Redesigning a nanobody against UPF0346 protein GCM10007140_07770

The target is UPF0346 protein GCM10007140_07770, from Bacillaceae.

Target sequence: MSKSFYHFMMKHRVPGSKKLLEQLANNMYDDHDFPKQSYDYDEVSRYLEMNGSYLLSMSLFDEAWTLYESE

Starting nanobody, numbered sequentially along the chain: QLQLVESGGGLVQAGGSLRLSCTASGFNYNMGWFRQGPGKEREFVASILRHRGTTYYADSVKGRFTISRDNAKNTLYLQMNSLKSEDTAVYYCAAGLGILTPDLEEEVYWGKGTRVTVSS

Predicted complex (target, then binder):
Amino acid sequence: MSKSFYHFMMKHRVPGSKKLLEQLANNMYDDHDFPKQSYDYDEVSRYLEMNGSYLLSMSLFDEAWTLYESE
Amino acid sequence: QLQLVESGGGLVQAGGSLRLSCTASGFNYNMGWFRQGPGKEREFVASILRHRGTTYYADSVKGRFTISRDNAKNTLYLQMNSLKSEDTAVYYCAAGLGILTPDLEEEVYWGKGTRVTVSS
């Protein structure tokens, strides 16, 4: 990957969006403690499990990760 | 285009078991099973993700159904145990990058379906 997961997701920010992927990106942007330099699924997954109250489901995160890997 | 072909549907008595198969012309996707019962909308049953093989199940099938995949055969399976009349449906194989996220629907490929009928 040429970008971290955080930086990949930042291109999906759309303020006020009702689309789940874009809402996740918006919430990640507001999360000042997010591990912004991470390329590591386990690190990001663990972070979100412990600190990601804004994440609706792990399935949404896992599908976002699949998109990240396809790029 | 990704091609998906389901098989293994049939008539089974309540309490019985059935295994569905779906062969895929490509393998590098999240995959899953959906079903459509009489007079109902298509609903999620189970998925297995490309990354690490993480599985998800609808609440109505948890503990009774098991999804798995065989990379060597490019084949997705659904083992259905303890079948109920409510499981009667056409079962569809699905593959894509976001099969659980509705706003990614244009990236989902579907099979033609295989019918499962559970008699009481």

All structures and binding effects described here are computed predictions, and none is an experimental measurement.

The first step swaps the nanobody's Ile99 to Leu and Leu104 to Trp, and is predicted to weaken binding. Beforehand, the backbone of Ile99 hydrogen-bonds to target Glu63, while Leu104 only grazes target Leu67. Afterward, the nanobody cannot be placed reliably, so there are no contacts to show which swap is responsible. The starting design remains the template, the best design so far, on which the next swaps are made.

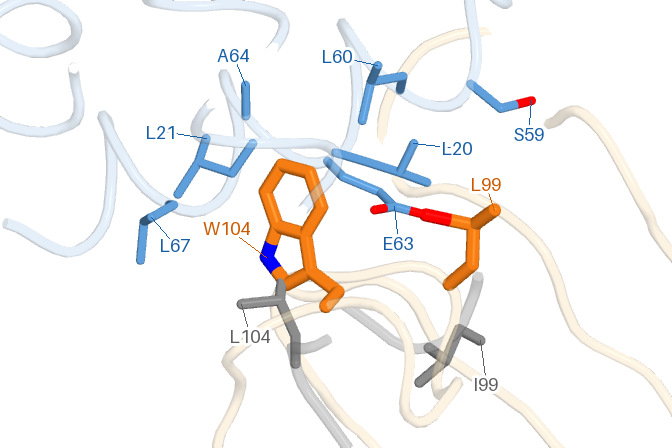
Leu104 to Trp and Ile99 to Leu near target Glu63 and Leu67, with old side chains gray, new ones orange and target residues blue. These views use one predicted model apiece and draw its polar contacts as dashes; only those that persist from model to model count as bonds in the text.

Next, Thr54 to Arg and Gly98 to Ala together come out ahead in the prediction. Thr54 hardly reaches target Asp62, but the long, positively charged arginine forms salt bridges with target Glu49 and Asp62, hydrogen-bonds to Tyr41 and Ser45, and rests against Met58. Alanine adds a methyl group against target Glu63. The arginine's network looks like the larger contribution, though this step cannot separate the swaps. Both enter the template.

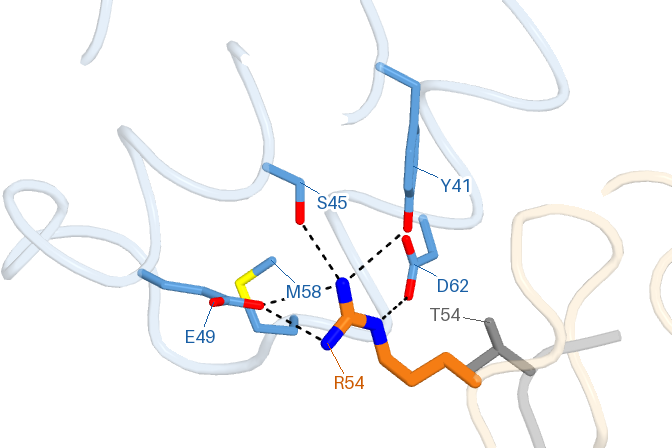
Thr54 to Arg among target Tyr41, Ser45, Glu49, Met58 and Asp62.

Swapping Ile99 to Pro and Leu100 to Lys is predicted to be very harmful. Both original residues hydrogen-bond to target Glu63 through their backbones, and the variant has no dependable binding position. Proline lacks a backbone NH and restricts loop shape, which could disrupt this grip, but the lysine may share the blame. Neither is kept.

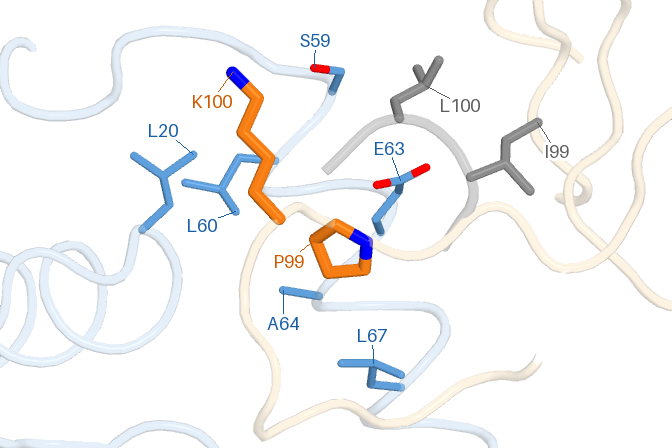
Ile99 to Pro and Leu100 to Lys, overlaid on the template's pose near target Leu60 and Glu63.

With Thr101 to Glu and Asp103 to Tyr, the nanobody is predicted to bind worse. Position 101 keeps its backbone hydrogen bond to target Glu63 but loses the side-chain one, and now brings a negative charge near that acid. Tyr103 lies against target His12, Leu21 and Leu67, giving up the aspartate's hydrogen bond to the Leu20 backbone. The nanobody's Leu104 also loses its hold on target Leu21 and Leu67. The template stands.

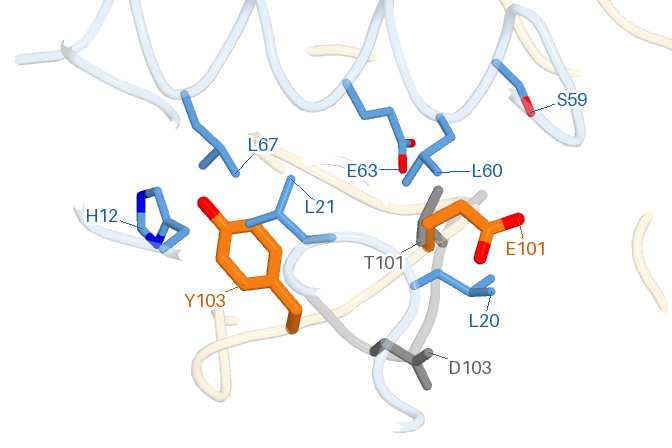
Thr101 to Glu and Asp103 to Tyr beside target His12, Leu20, Leu21, Glu63 and Leu67.

At the same positions, Thr101 to Ile and Asp103 to Trp also have a negative predicted effect. Isoleucine still touches target Leu60 but has no hydroxyl to offer Glu63. Tryptophan covers target Lys19, Leu21 and Leu67 without bonding to the Leu20 backbone. Both pairs of swaps sacrifice the same hydrogen bonds, suggesting that extra bulk is a poor substitute for them. These swaps are dropped too.

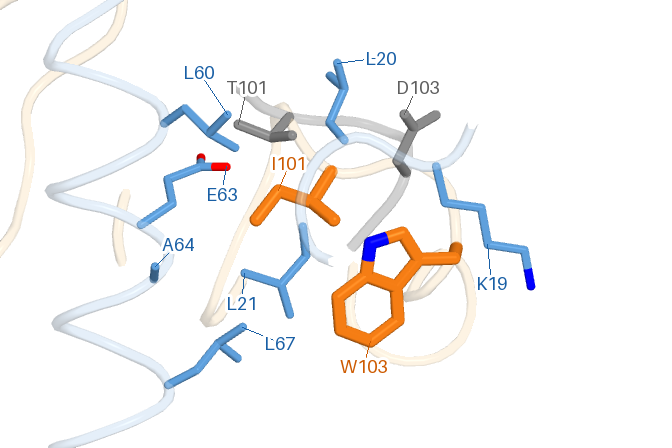
Asp103 to Trp and Thr101 to Ile with target Lys19, Leu21, Leu60, Glu63 and Leu67.

Tyr56 to Asn with Leu104 to Met leaves predicted binding about the same. Tyrosine lies against target Met58 and Ser59, hydrogen-bonding to their backbones and to Asp62, whereas the shorter asparagine bonds only to Ser59. Flexible methionine keeps the leucine's contacts with target Leu21 and Leu67 and adds Glu63 and Ala64. A loss and a gain may cancel, or neither may matter much. The template is unchanged.

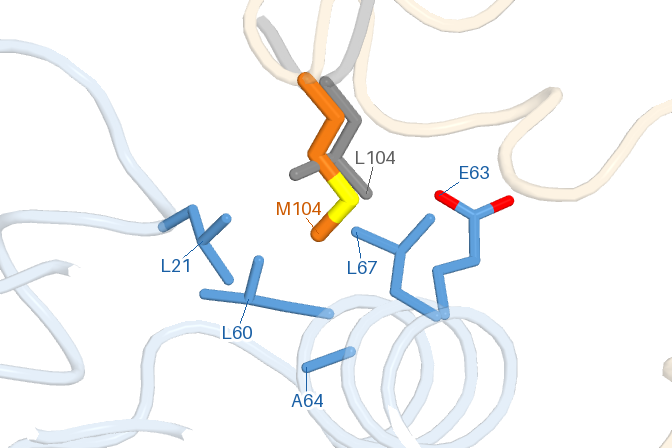
Leu104 to Met near target Leu21, Glu63, Ala64 and Leu67.

On its own, Leu100 to Ala is predicted to be harmless, though no improvement. The side chain's contact with target Glu63 disappears, while the backbone hydrogen bond to that residue survives. This position seems to work mainly through its main chain. Leucine stays in the template.

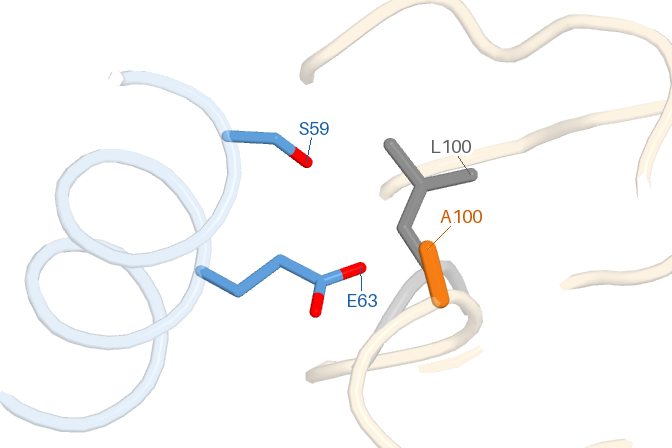
Leu100 to Ala beside target Ser59 and Glu63.

The next step, Asn30 to Thr, comes out behind in the prediction. Asparagine sits against target Thr66 and hydrogen-bonds to it, while threonine only brushes it. Threonine is polar too, but its shorter, branched side chain probably cannot put a bonding group in the same place. Asn30 is retained.

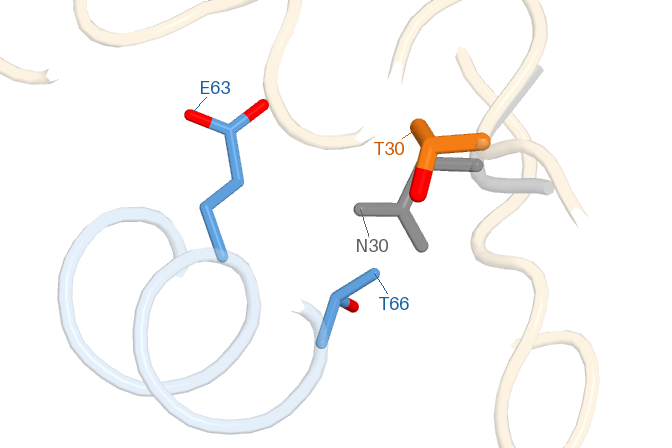
Asn30 to Thr near target Glu63 and Thr66.

Changing Arg52 to Pro makes little difference to predicted binding. Proline still leans on target Tyr41, but the salt bridge to target Asp42 goes, as does the contact between the nanobody's His51 and that tyrosine. The bridge may be dispensable, or a stiffer loop may offset its loss. The template keeps its arginine.

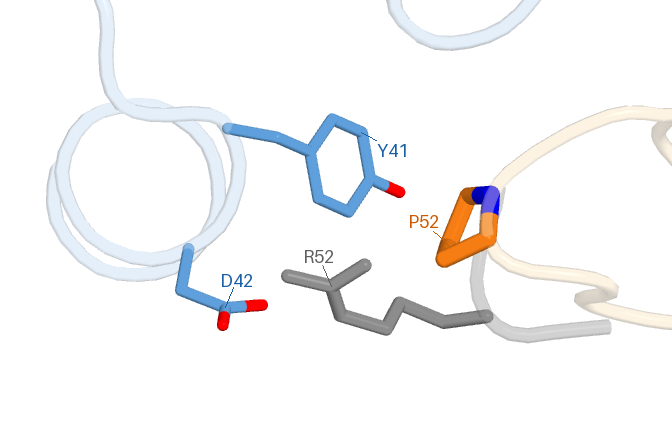
Arg52 to Pro next to target Tyr41 and Asp42.

Asp103 to Ser and Leu104 to Phe come out about level with the template in the prediction. Serine preserves the contact with target Lys19 and the hydrogen bond to the Leu20 backbone, so neither requires a negative charge. Phenylalanine spreads beyond target Leu21 and Leu67 to Leu20, Leu60, Glu63 and Ala64. That wider coverage brings no net gain in this pairing, and neither swap is adopted.

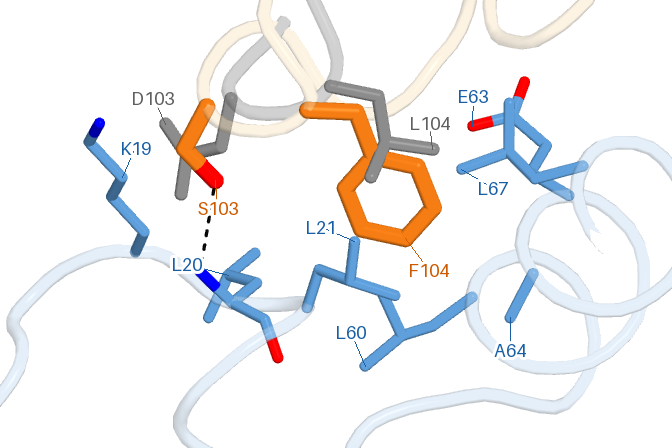
Leu104 to Phe and Asp103 to Ser among target Lys19, Leu20, Leu21, Leu60 and Leu67.

Glu106 to Ile is predicted to strengthen binding. Both side chains touch target Leu67, but a hydrocarbon is probably a better neighbor for leucine than a charged group that prefers water. Nearby contacts shift as well: the nanobody's Pro102 meets target Leu20, Asp103 loses its contact and hydrogen bond there, and Leu104 leaves target Leu67. Ile106 joins the template.

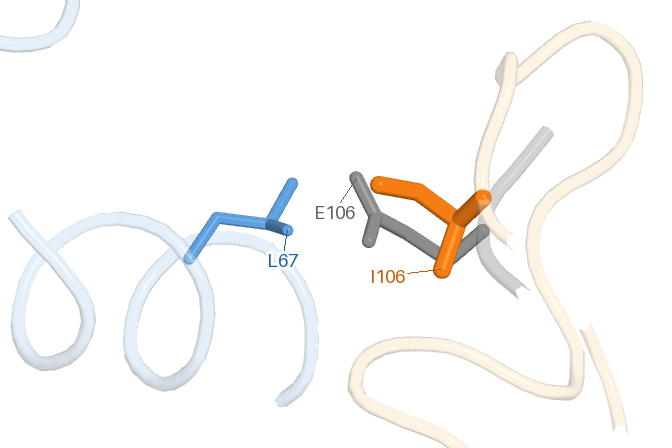
Glu106 to Ile beside target Leu67.

For Leu49 to Phe with Tyr56 to Arg, the predicted effect is strongly negative. In the template, Leu49 rests on target Asp62 and Tyr56 on target Ser59, but the variant yields no trustworthy arrangement of the two proteins. A rigid ring might crowd Asp62, although there are no new contacts to confirm this or to clear the arginine. Both swaps are discarded.

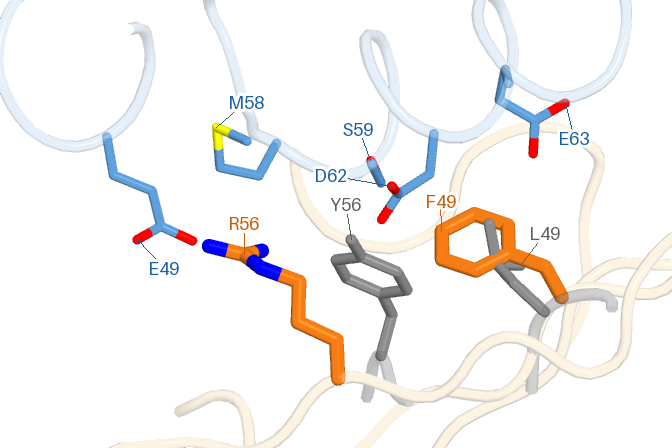
Leu49 to Phe and Tyr56 to Arg near target Met58, Ser59 and Asp62.

Arg50 to Leu and Ile99 to His fall far behind in the prediction. In the template, Arg50 forms a salt bridge with target Glu69, and the Ile99 backbone bonds to target Glu63. Where the variant sits is uncertain. Leucine cannot form that bridge, and histidine may unsettle its loop, so either swap could be responsible. The template stays as it is.

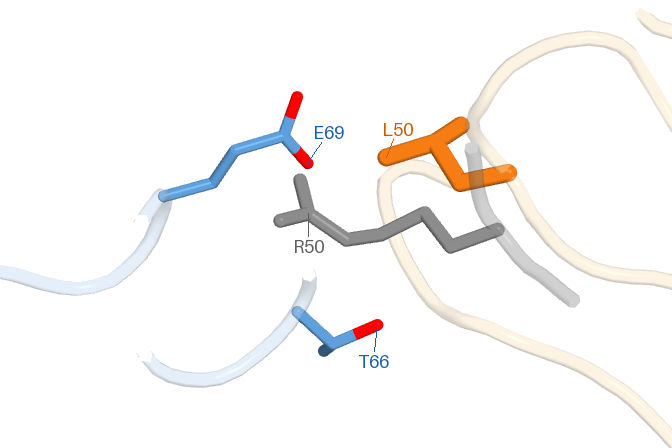
Arg50 to Leu with target Thr66 and Glu69.

Swapping Arg54 to Asn and Leu100 to Tyr is predicted to weaken binding greatly. Asparagine hydrogen-bonds to target Tyr41 and Asp62, but loses the bond to Ser45 and the salt bridges to Glu49 and Asp62. Tyr100 keeps the backbone bond to target Glu63 without the leucine's side-chain contact. Since alanine is tolerated at position 100, the missing charge at 54 is a likely cause, though a bulky tyrosine could carry its own cost. Neither swap is kept.

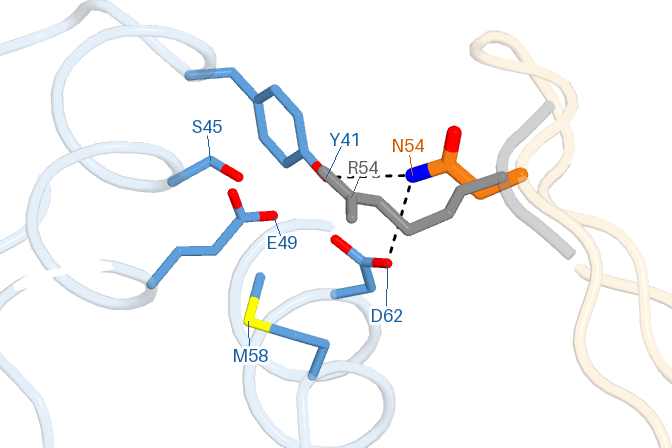
Arg54 to Asn among target Tyr41, Ser45, Glu49 and Asp62.

Arg54 to Thr, a return to the starting residue, is predicted to be harmful. The network with target Tyr41, Ser45, Glu49 and Asp62 shrinks to a glancing touch on Asp62. Because the nanobody's Ala98 is still present, this step shows that the arginine contributes in its own right, probably through both reach and charge. Arg54 stays.

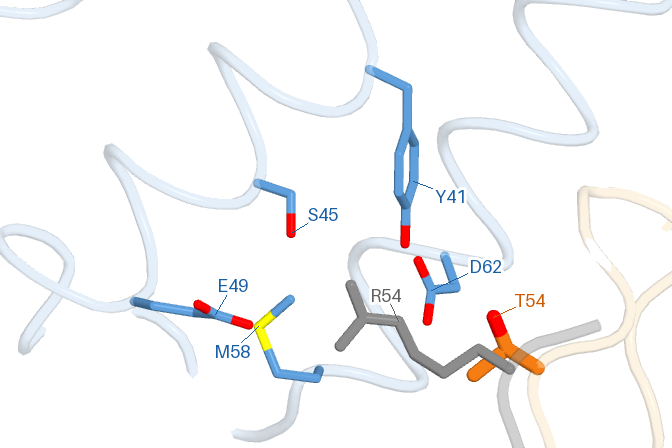
Arg54 to Thr near target Tyr41, Ser45, Glu49 and Asp62.

With Leu49 to Ser, the nanobody is predicted to bind better. Both residues sit against target Asp62, so the contacts alone do not explain the gain. Plausibly, a small polar side chain suits the aspartate's charge better than a larger oily one. Ser49 is carried into the template.

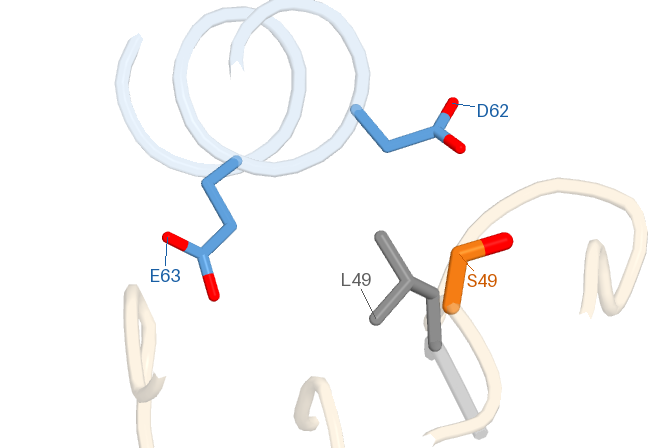
Leu49 to Ser beside target Asp62 and Glu63.

Arg52 to Lys and Leu97 to His have a large negative predicted effect. Lysine stays on target Tyr41 but moves its salt bridge from Asp42 to Glu49. Histidine touches target Thr66, Leu67 and Ser70 just as leucine does, and the nanobody's Asp103 even regains its bond to the target Leu20 backbone. These contacts offer no clear explanation. Given the earlier tolerance for proline at 52, the cost may lie in partly burying a polar histidine, but that is not isolated here. The template holds.

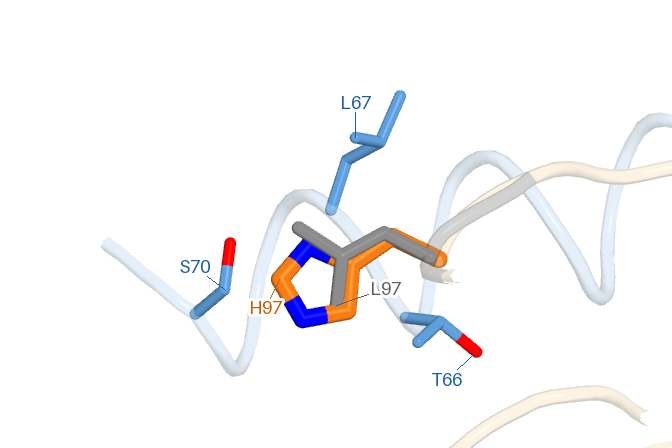
Leu97 to His against target Thr66, Leu67 and Ser70.

Tyr56 to Phe with Glu105 to Asp is predicted to be helpful. The ring stays against target Met58 and Ser59, while the hydrogen bonds to their backbones and to Asp62 vanish. The nanobody's Ser49 now hydrogen-bonds to target Asp62, perhaps compensating for the lost hydroxyl. Position 105 has no consistent target contact in either form, but could influence loop shape, so the credit belongs to the pair. Both swaps are kept.

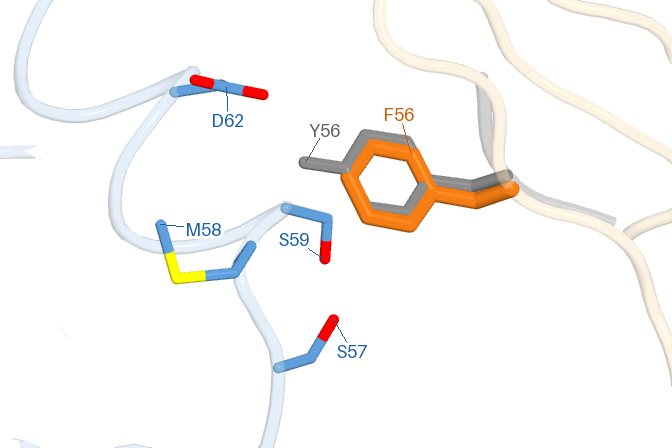
Tyr56 to Phe near target Ser57, Met58, Ser59 and Asp62.

This template is the best design overall, carrying Leu49 to Ser, Thr54 to Arg, Tyr56 to Phe, Gly98 to Ala, Glu105 to Asp and Glu106 to Ile. It is predicted to bind far better than the starting nanobody, with a confidently modelled interface.

Final sequence: QLQLVESGGGLVQAGGSLRLSCTASGFNYNMGWFRQGPGKEREFVASISRHRGRTFYADSVKGRFTISRDNAKNTLYLQMNSLKSEDTAVYYCAAGLAILTPDLDIEVYWGKGTRVTVSS

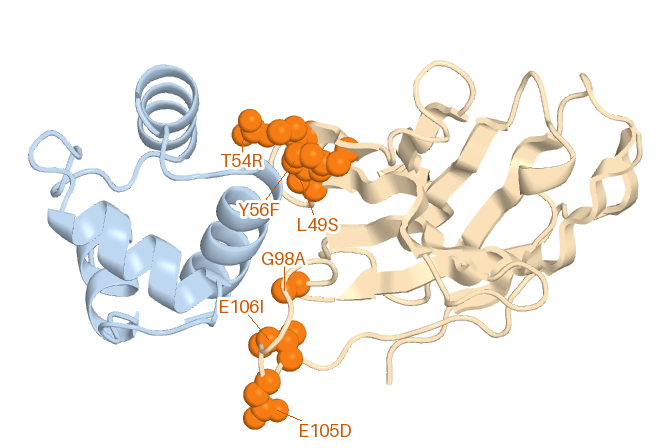
The final complex, with the target pale blue, the nanobody pale orange and side chains that differ from the start as orange spheres.

Against this target, the predictions favor a binder that satisfies the acidic residues on its helices. The clearest case is a long, positive arginine at binder position 54, spanning target Glu49 and Asp62. Around it, they favor a small polar serine at 49, and the best design keeps an aromatic ring at 56. Target Glu63 is held by the backbone of binder residues 99 to 101 and the Thr101 hydroxyl, with Ala98 alongside. Binder Asn30 bonds to target Thr66, while binder Arg50 and His51 engage target Glu69. Beside target Leu67 the preference turns nonpolar, met by binder Ile106 and probably Leu97.

Binder positions 52, 100, 103 and 104 tolerate some swaps, but added bulk at 103 or 104 brings no predicted gain in the pairs tried. The predictions argue against a short, neutral residue at 54, threonine at 30 and glutamate at 106. With less certainty, because the swaps come in pairs, they also discourage replacing Ile99 or Arg50, removing the Thr101 hydroxyl, and putting a ring at 49 or histidine at 97.